Target: DUF5753 domain-containing protein from Oomycota, possibly a single domain of it.

Target sequence: MVHYTLAGRVSSEEYAICDRLLDIMAAILPDCQITKLPSRTDRWPNDAAKLMRLYGFNLPTSSNLVISDVAIWTDTGRLLCSDVDTFSTFVGRNYGVQLDLTEAEVLLYIKANVDELRRQEQQAGDMAT

Starting binder, a 63-residue minibinder: SLRRRARHFSRKIRAFQRRDRAIAKSPDGNSSEAIAKRLRISDILKVLIRFYRRVMREIAAQQ

In silico complex, binder last:
């Protein structure tokens, strides 16, 4: 059993590509769990800081701003990677999975992910009232 | 075993194919959400079918 968690800025291409790679991994592997923690662009710096404190890992920063759009870690709590290129290499090397998306496909996935997050936030707001 | 892996991939392929057909038949099957879901399934199926074919070739090579 392996558990992968993806957190990231939902509007980013890196999040969309990592998200797709994880869905493929979960389909290929019999004992793989995936958790996805998308963040709005305006919330991502705060959400990333919270994750770094909670799990004790560091994400790349510039001038005290998180510059990565994704963070991927395993059930050990250790950061696996913080960019799509490193994650794509890891997935290809360890599982033999490659994903080539056109720019149009990436934009479609971004829109779908943003719309899904909006629906989830609406649902959570409805429960709070 | 190779045969157990082949059964795993075959089951997954059929499950995703059923899911795709259900989306295609739904009243909102042409919505942007449905198109994205079907593209997601298509990407998964391409990889599953590739892996299934590899396992089947390995089984045949042992005979």
């Amino acid at each position: 059993m392996v558990h992968y968690t993806l957190a990231g800025r939902v509007s980013s291409e890196e999040y969309a590509i990592c998200d797709r790679l994880l869905d493929i991994m979960a389909a290929i592997l019999p004992d793989c769990q995936i958790t996805k923690l998308p963040s709005r662009t305006d919330r991502w710096p705060n959400d990333a800081a919270k994750l770094m404190r909670l799990y004790g890992f560091n994400l790349p920063t510039s001038s005290n701003l998180v510059i990565s759009d994704v963070a991927i870690w395993t059930d050990t709590g250790r950061l696996l990677c913080s960019d799509v290129d490193t994650f794509s290499t890891f997935v290809g090397r360890n599982y033999g999975v490659q994903l080539d998306l056109t720019e149009a496909e990436v934009l479609l996935y971004i829109k779908a992910n943003v719309d899904e997050l909006r629906r989830q936030e609406q649902q959570a707001g409805d429960m709070a009232t | 075993s190779l045969r157990r892996r082949a059964r795993h991939f075959s089951r997954k392929i059929r499950a995703f194919q059923r899911r795709d057909r259900a989306i295609a038949k739904s009243p909102d099957g042409n919505s942007s959400e449905a198109i994205a879901k079907r593209l997601r399934i298509s990407d998964i199926l391409k990889v599953l079918i590739r892996f299934y074919r590899r396992v089947m070739r390995e089984i045949a090579a042992q005979q």

All structures and outcomes were computed predictions, with nothing measured in the lab.

In terms of binding the target, L39Y/D43A was predicted to make the binder far inferior to the baseline, the starting design. In helix 2, L39 had rested against target E105 and Y109, while D43 had touched target L99 and hydrogen-bonded to Y109. Alanine cannot make that side-chain bond, and tyrosine may have crowded position 39, but the variant could not be placed reliably.

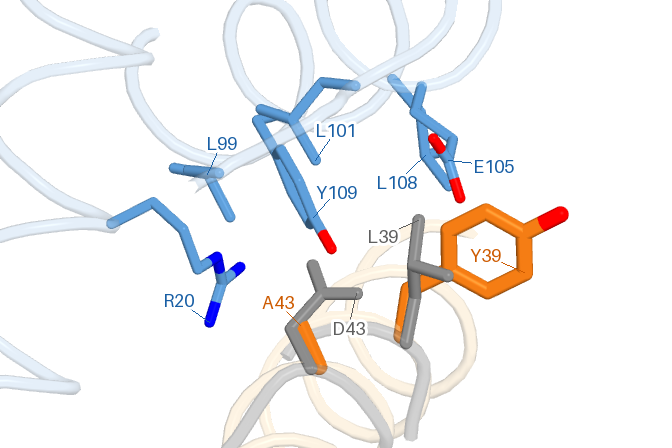
L39Y/D43A near target L99, E105 and Y109, with old side chains gray, new ones orange and target residues blue. In every panel, a dashed line is a polar contact in that particular model; the text goes by what most predictions agree on, which may be fewer bonds.

K12E/F51Y was scored as probably a worse binder. In helix 1, position 12 only grazed target A27 before and after. In helix 2, Y51 kept the contact with target I28 but traded G96 for a hydrogen bond to the Y95 backbone. Binder L39 lost its backbone bond to target Y109, and binder D43 gained a salt bridge to target R20. The new polar contacts apparently did not offset the losses.

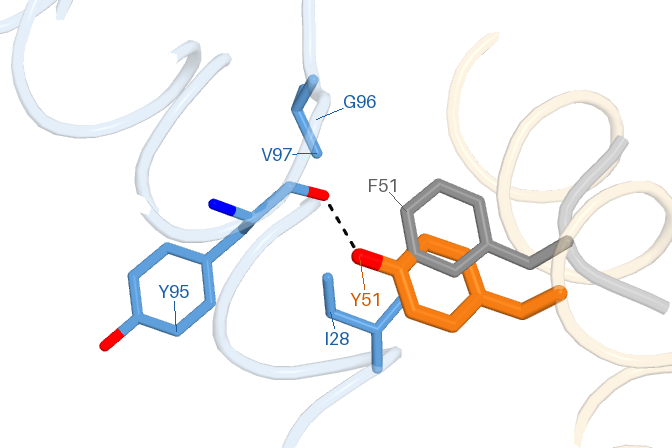
F51Y near target I28, Y95 and G96.

The L39A/D43N/V47L/L48I variant was predicted to leave the binder much less able to bind. No dependable complex emerged. Binder V47 had lain against target I24 and I28, and L48 against A27 and I28. Reshaping both while shortening L39 may have spoiled the hydrophobic fit.

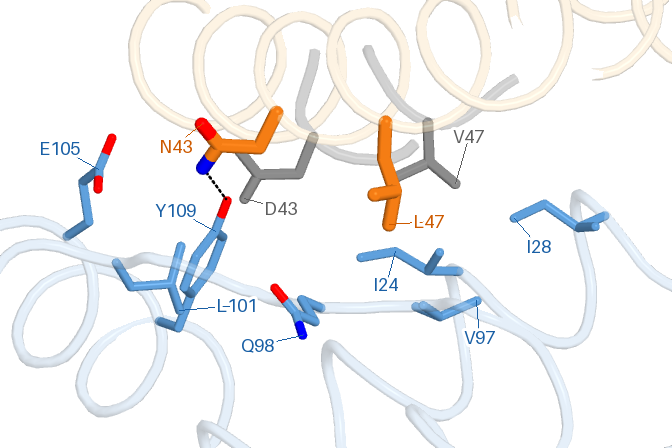
V47L and D43N near target I24, I28 and Y109.

The K12L/F16V/R40M/D43L variant showed far poorer predicted binding. Its placement was uncertain. Binder R40 had formed salt bridges with target D19 and D23, which methionine cannot do. Leucine likewise could not replace D43's hydrogen bond, and valine offered less reach than F16 toward target A27.

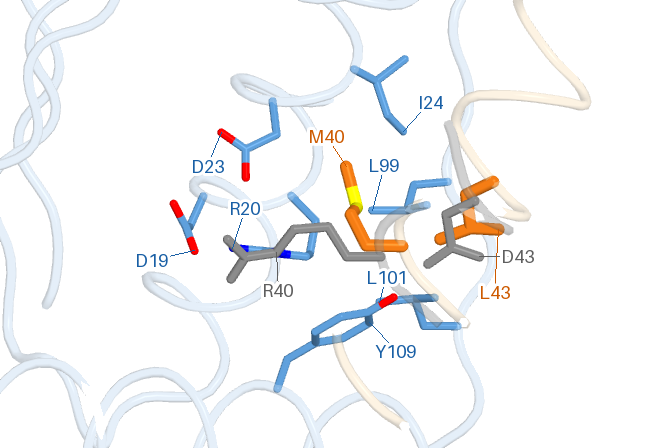
R40M and D43L near target D19, D23 and Y109.

With L39M/L48K in place, the binder was predicted to underperform the baseline badly. The model found no convincing arrangement. Methionine kept position 39 nonpolar, but lysine put a charge where L48 had covered target A27 and I28, a plausible though unisolated cost.

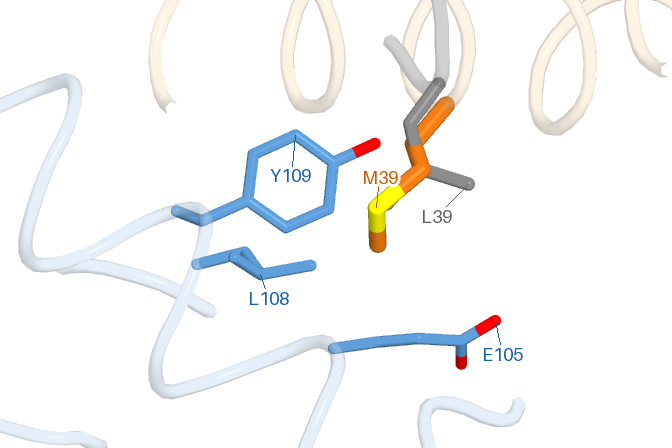
L39M near target E105, L108 and Y109.

For target binding, H8V/K12W/R40K/V47I presumably made the binder far inferior to the baseline. Binder H8 had hydrogen-bonded to the backbone of target A27 and I28 and touched P30. Valine lacks the polar ring for those bonds, and lysine keeps R40's charge without its forked hydrogen-bonding head. With no reliable structure, neither could be singled out.

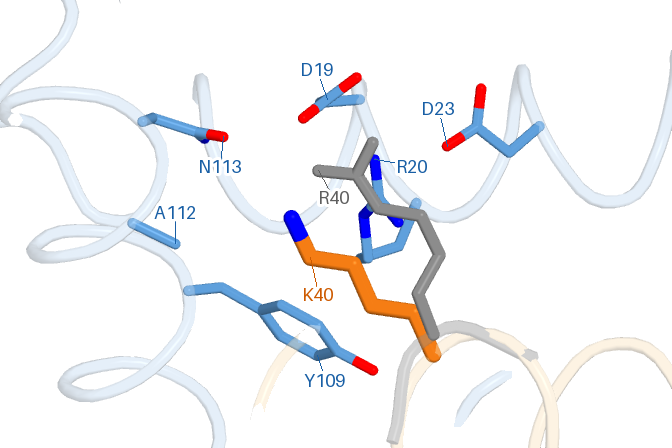
R40K laid onto the earlier design's pose, near target D19, R20 and D23.

D43H was scored as probably a better binder. Histidine kept the contact with target L99 and the hydrogen bond to Y109, and it also leaned against Y109 and hydrogen-bonded to target E105. A ring that is both flat and polar likely suited this mixed surface better than a carboxylate near acidic E105. This variant became the baseline.

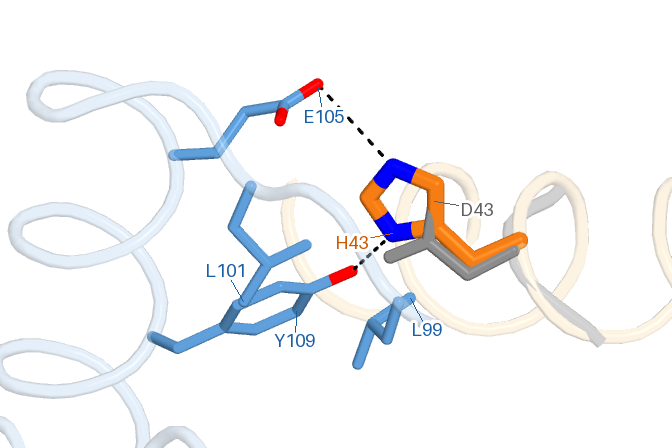
D43H near target L99, E105 and Y109.

The F9I/F51Y variant was predicted to leave the binder much less able to bind. In helix 1, I9 lost the contact that F9 had made with target I28, perhaps for lack of reach. Binder Y51 again touched I28 and bonded to the target Y95 backbone, so that bond had now appeared in both weaker variants carrying it.

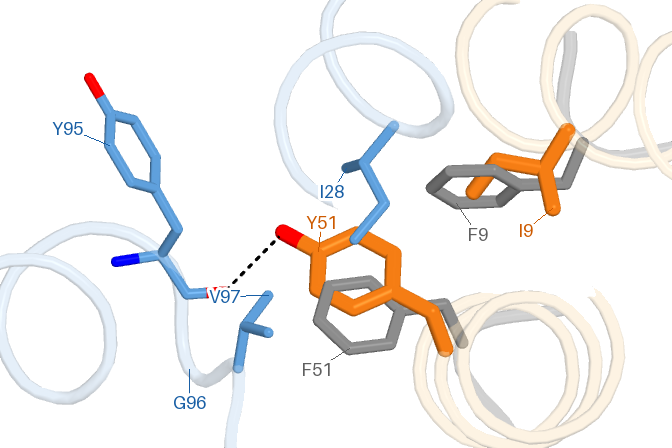
F51Y and F9I near target I28 and Y95.

The F9V/R40E variant showed far poorer predicted binding. The complex was too uncertain to read. Valine shortened position 9 further, and glutamate reversed the charge that had paired with target D23. Although binder R40 sat near the like charges of target R20 and K36, an acid there was not enough to sustain this variant.

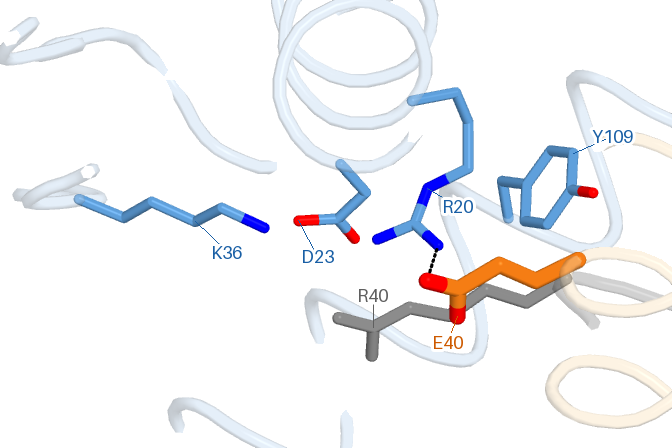
R40E near target R20, D23 and K36.

With F16M/L39K/V47I/L48F in place, the binder was expected to fall far short of the baseline. No trustworthy pose was found. Lysine put a charge where L39 had met target Y109, while the larger residues at 47 and 48 may have crowded target I24, A27 and I28.

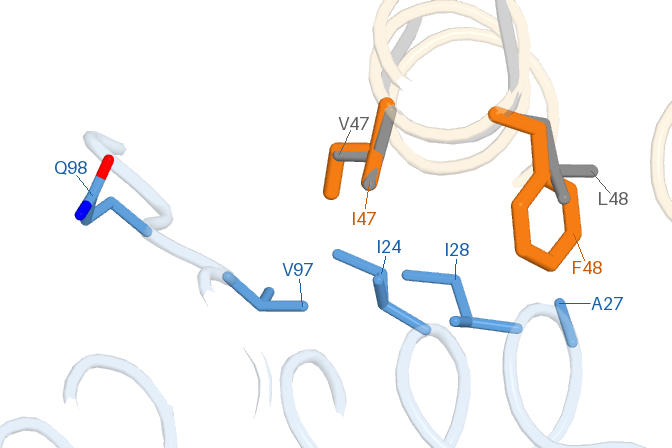
V47I and L48F laid onto the earlier design's pose, near target I24, A27 and I28.

In terms of predicted binding, F51I made the binder far inferior to the baseline. Isoleucine still touched target I28, yet binder H8 lost its bonds to the target A27 and I28 backbone and its contact with P30, while binder K12 gained a bond to the A27 backbone. This single mutation suggested that the phenylalanine helped hold helix 1 in position.

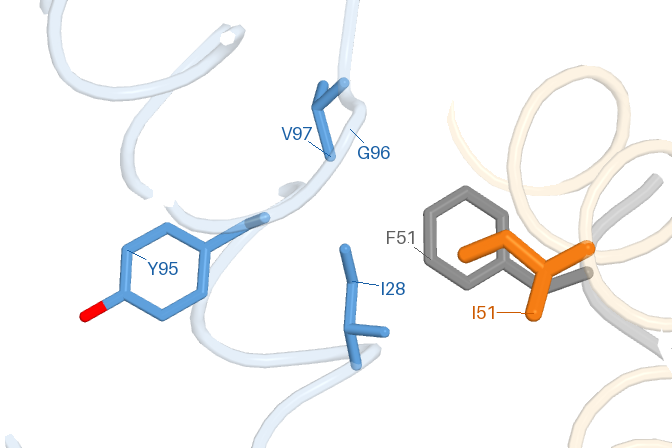
F51I near target I28 and G96.

R40Y/H43M was scored as probably a much worse binder. Y40 replaced the salt bridge to target D23 with a neutral hydrogen bond. M43 touched target R20, I24 and L99 but gave up the bonds to E105 and Y109, and binder L48 lost target I28. Added nonpolar contact seemed a poor exchange for those polar interactions.

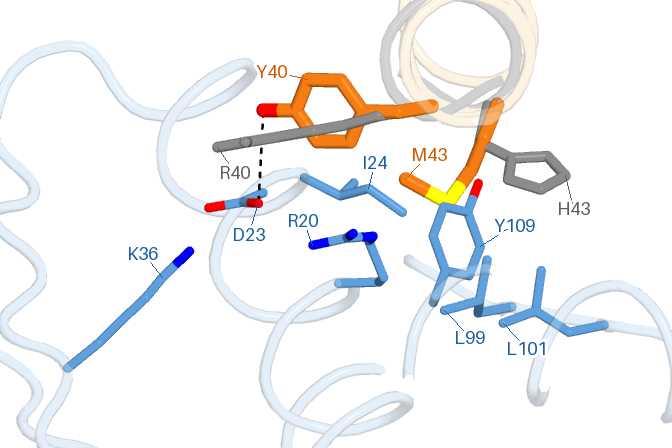
H43M and R40Y near target R20, D23, L99 and Y109.

The K12V/A36W/L39M/R40Y variant was predicted to leave the binder much less able to bind. In helix 2, W36 met target A112 where alanine had met L108. Positions 39 and 40 both lost their backbone bonds to target Y109, and the D23 salt bridge disappeared again. Binder F16 and V47 also lost target A27 and I28, respectively, hinting that the added bulk had shifted the binder.

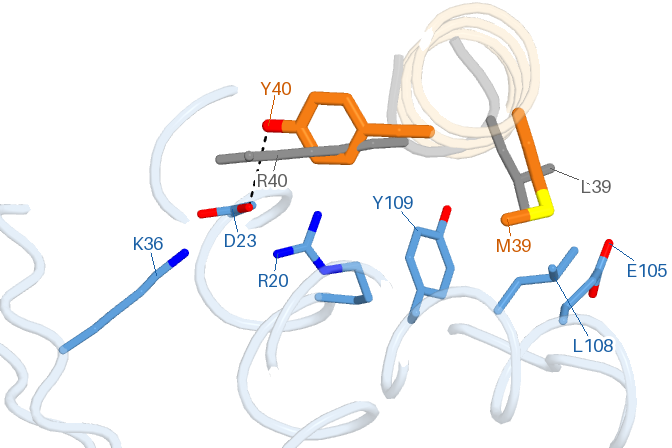
R40Y and L39M near target D23, L108 and Y109.

The K12M/S32V variant showed better predicted binding. M12 settled against target A27, which lysine had only grazed, and V32 in helix 2 made a firmer contact with target K111 than serine had. Both probably added nonpolar coverage at the interface edge, though their shares could not be separated. Both were carried into the baseline.

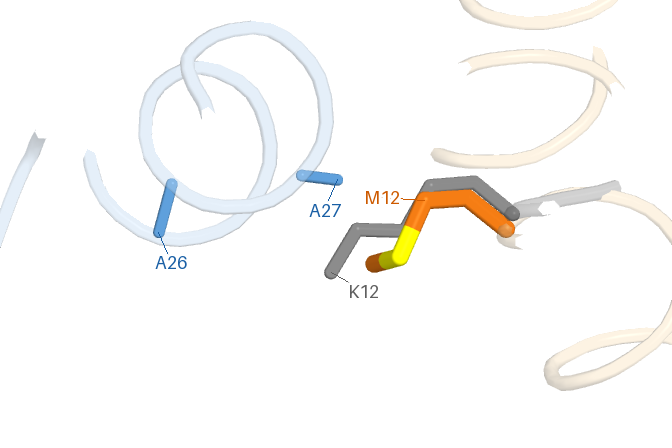
K12M near target A26 and A27.

With F9Y/K25A/I35E/R54N in place, the binder was predicted to outperform the baseline. Y9 kept an aromatic ring against target I28, and E35 in helix 2 rested on target L108, which isoleucine had only brushed. Binder positions 25 and 54 made no steady target contact before or after, so the contacts explained little of the gain. All four mutations joined the baseline.

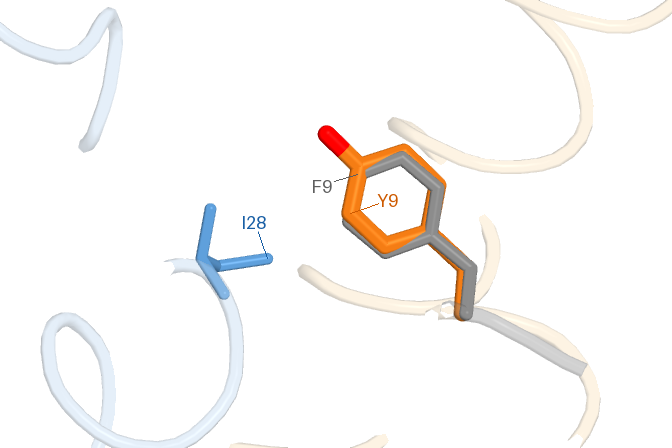
F9Y near target I28.

For target binding, E33D/E35K/L39K/I44E presumably made the binder far inferior to the baseline. The variant had no credible placement. Binder I44 had covered target I24, and glutamate there would bring a charge to a hydrophobic spot near acidic target D23. L39 also became charged, and shortening E33 may have strained its salt bridge to target R119.

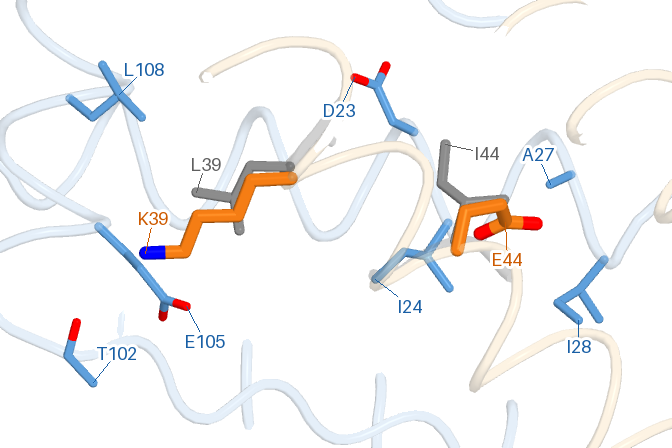
I44E and L39K laid onto the earlier design's pose, near target D23, I24 and E105.

E33Q/L39I/V47S/F51L was scored as probably a much worse binder. Q33 lost the salt bridge to target R119, and I39 lost target E105 and the backbone bond to Y109. S47 lost target I28 and barely reached I24, while L51 kept I28 but lost G96. These losses along helix 2 may have added up.

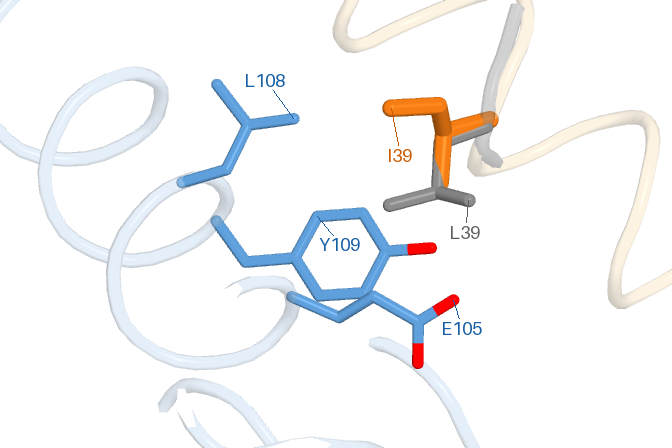
L39I near target E105, L108 and Y109.

The H8F/M12W/A36W/H43Y variant was predicted to leave the binder much less able to bind. No reliable complex resulted. Phenylalanine could not make H8's hydrogen bond to target A27, and all four side chains grew, including position 43, where histidine had nestled among target L99, L101 and Y109. Crowding was a possible cause.

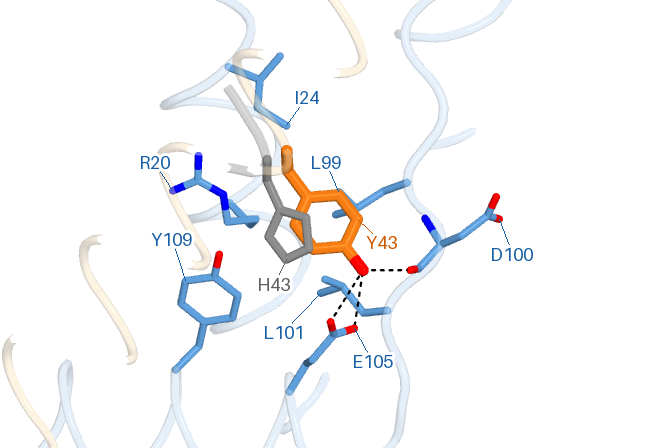
H43Y near target L99, L101 and Y109.

The Y9L/E33P/H43W/V47I variant showed far poorer predicted binding. Its pose was unresolved. Leucine removed the ring facing target I28, proline removed the charge paired with target R119 and might have distorted helix 2, and positions 43 and 47 gained bulk. Any of these could have contributed.

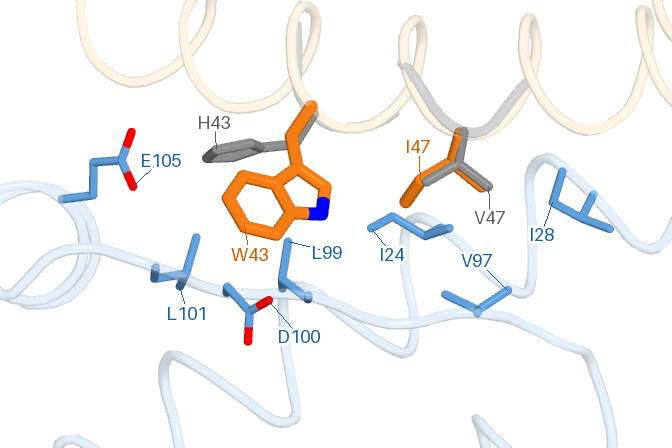
H43W and V47I laid onto the earlier design's pose, near target I24, I28 and L99.

The best design carried F9Y/K12M/K25A/S32V/I35E/D43H/R54N. It was predicted to bind far better than the start, with a confidently modelled interface.

Final sequence: SLRRRARHYSRMIRAFQRRDRAIAASPDGNSVEAEAKRLRISHILKVLIRFYRNVMREIAAQQ

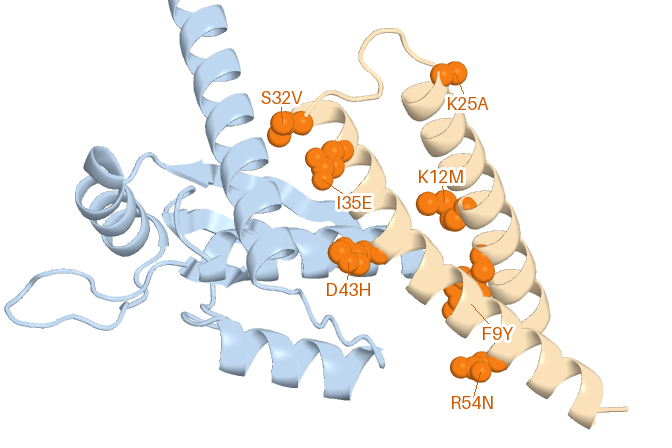
The final complex, with the target pale blue, the binder pale orange and side chains that differ from the start as orange spheres.

The predictions favored hydrophobic coverage of target I24, A27 and I28, supplied by binder I44, V47, L48 and F51 in helix 2 and by M12, F16 and an aromatic residue at position 9 in helix 1. Binder H8 added a hydrogen bond to the target A27 backbone. Around target Y109, they favored L39 and a polar ring at H43, the only isolated improvement. Binder R40 and E33 supplied salt bridges to target D23 and R119, while V32, E35 and a small A36 lined target K111 and L108.

The predictions disfavored isoleucine in place of F51, the only isolated loss. They also disfavored variants with charges at 39, 44 or 48, aliphatic residues at 9, bulky rings at 12, 36 or 43, or any tested replacement for L39, R40 or V47. Those mutations always came in combination, so each warning remained tentative.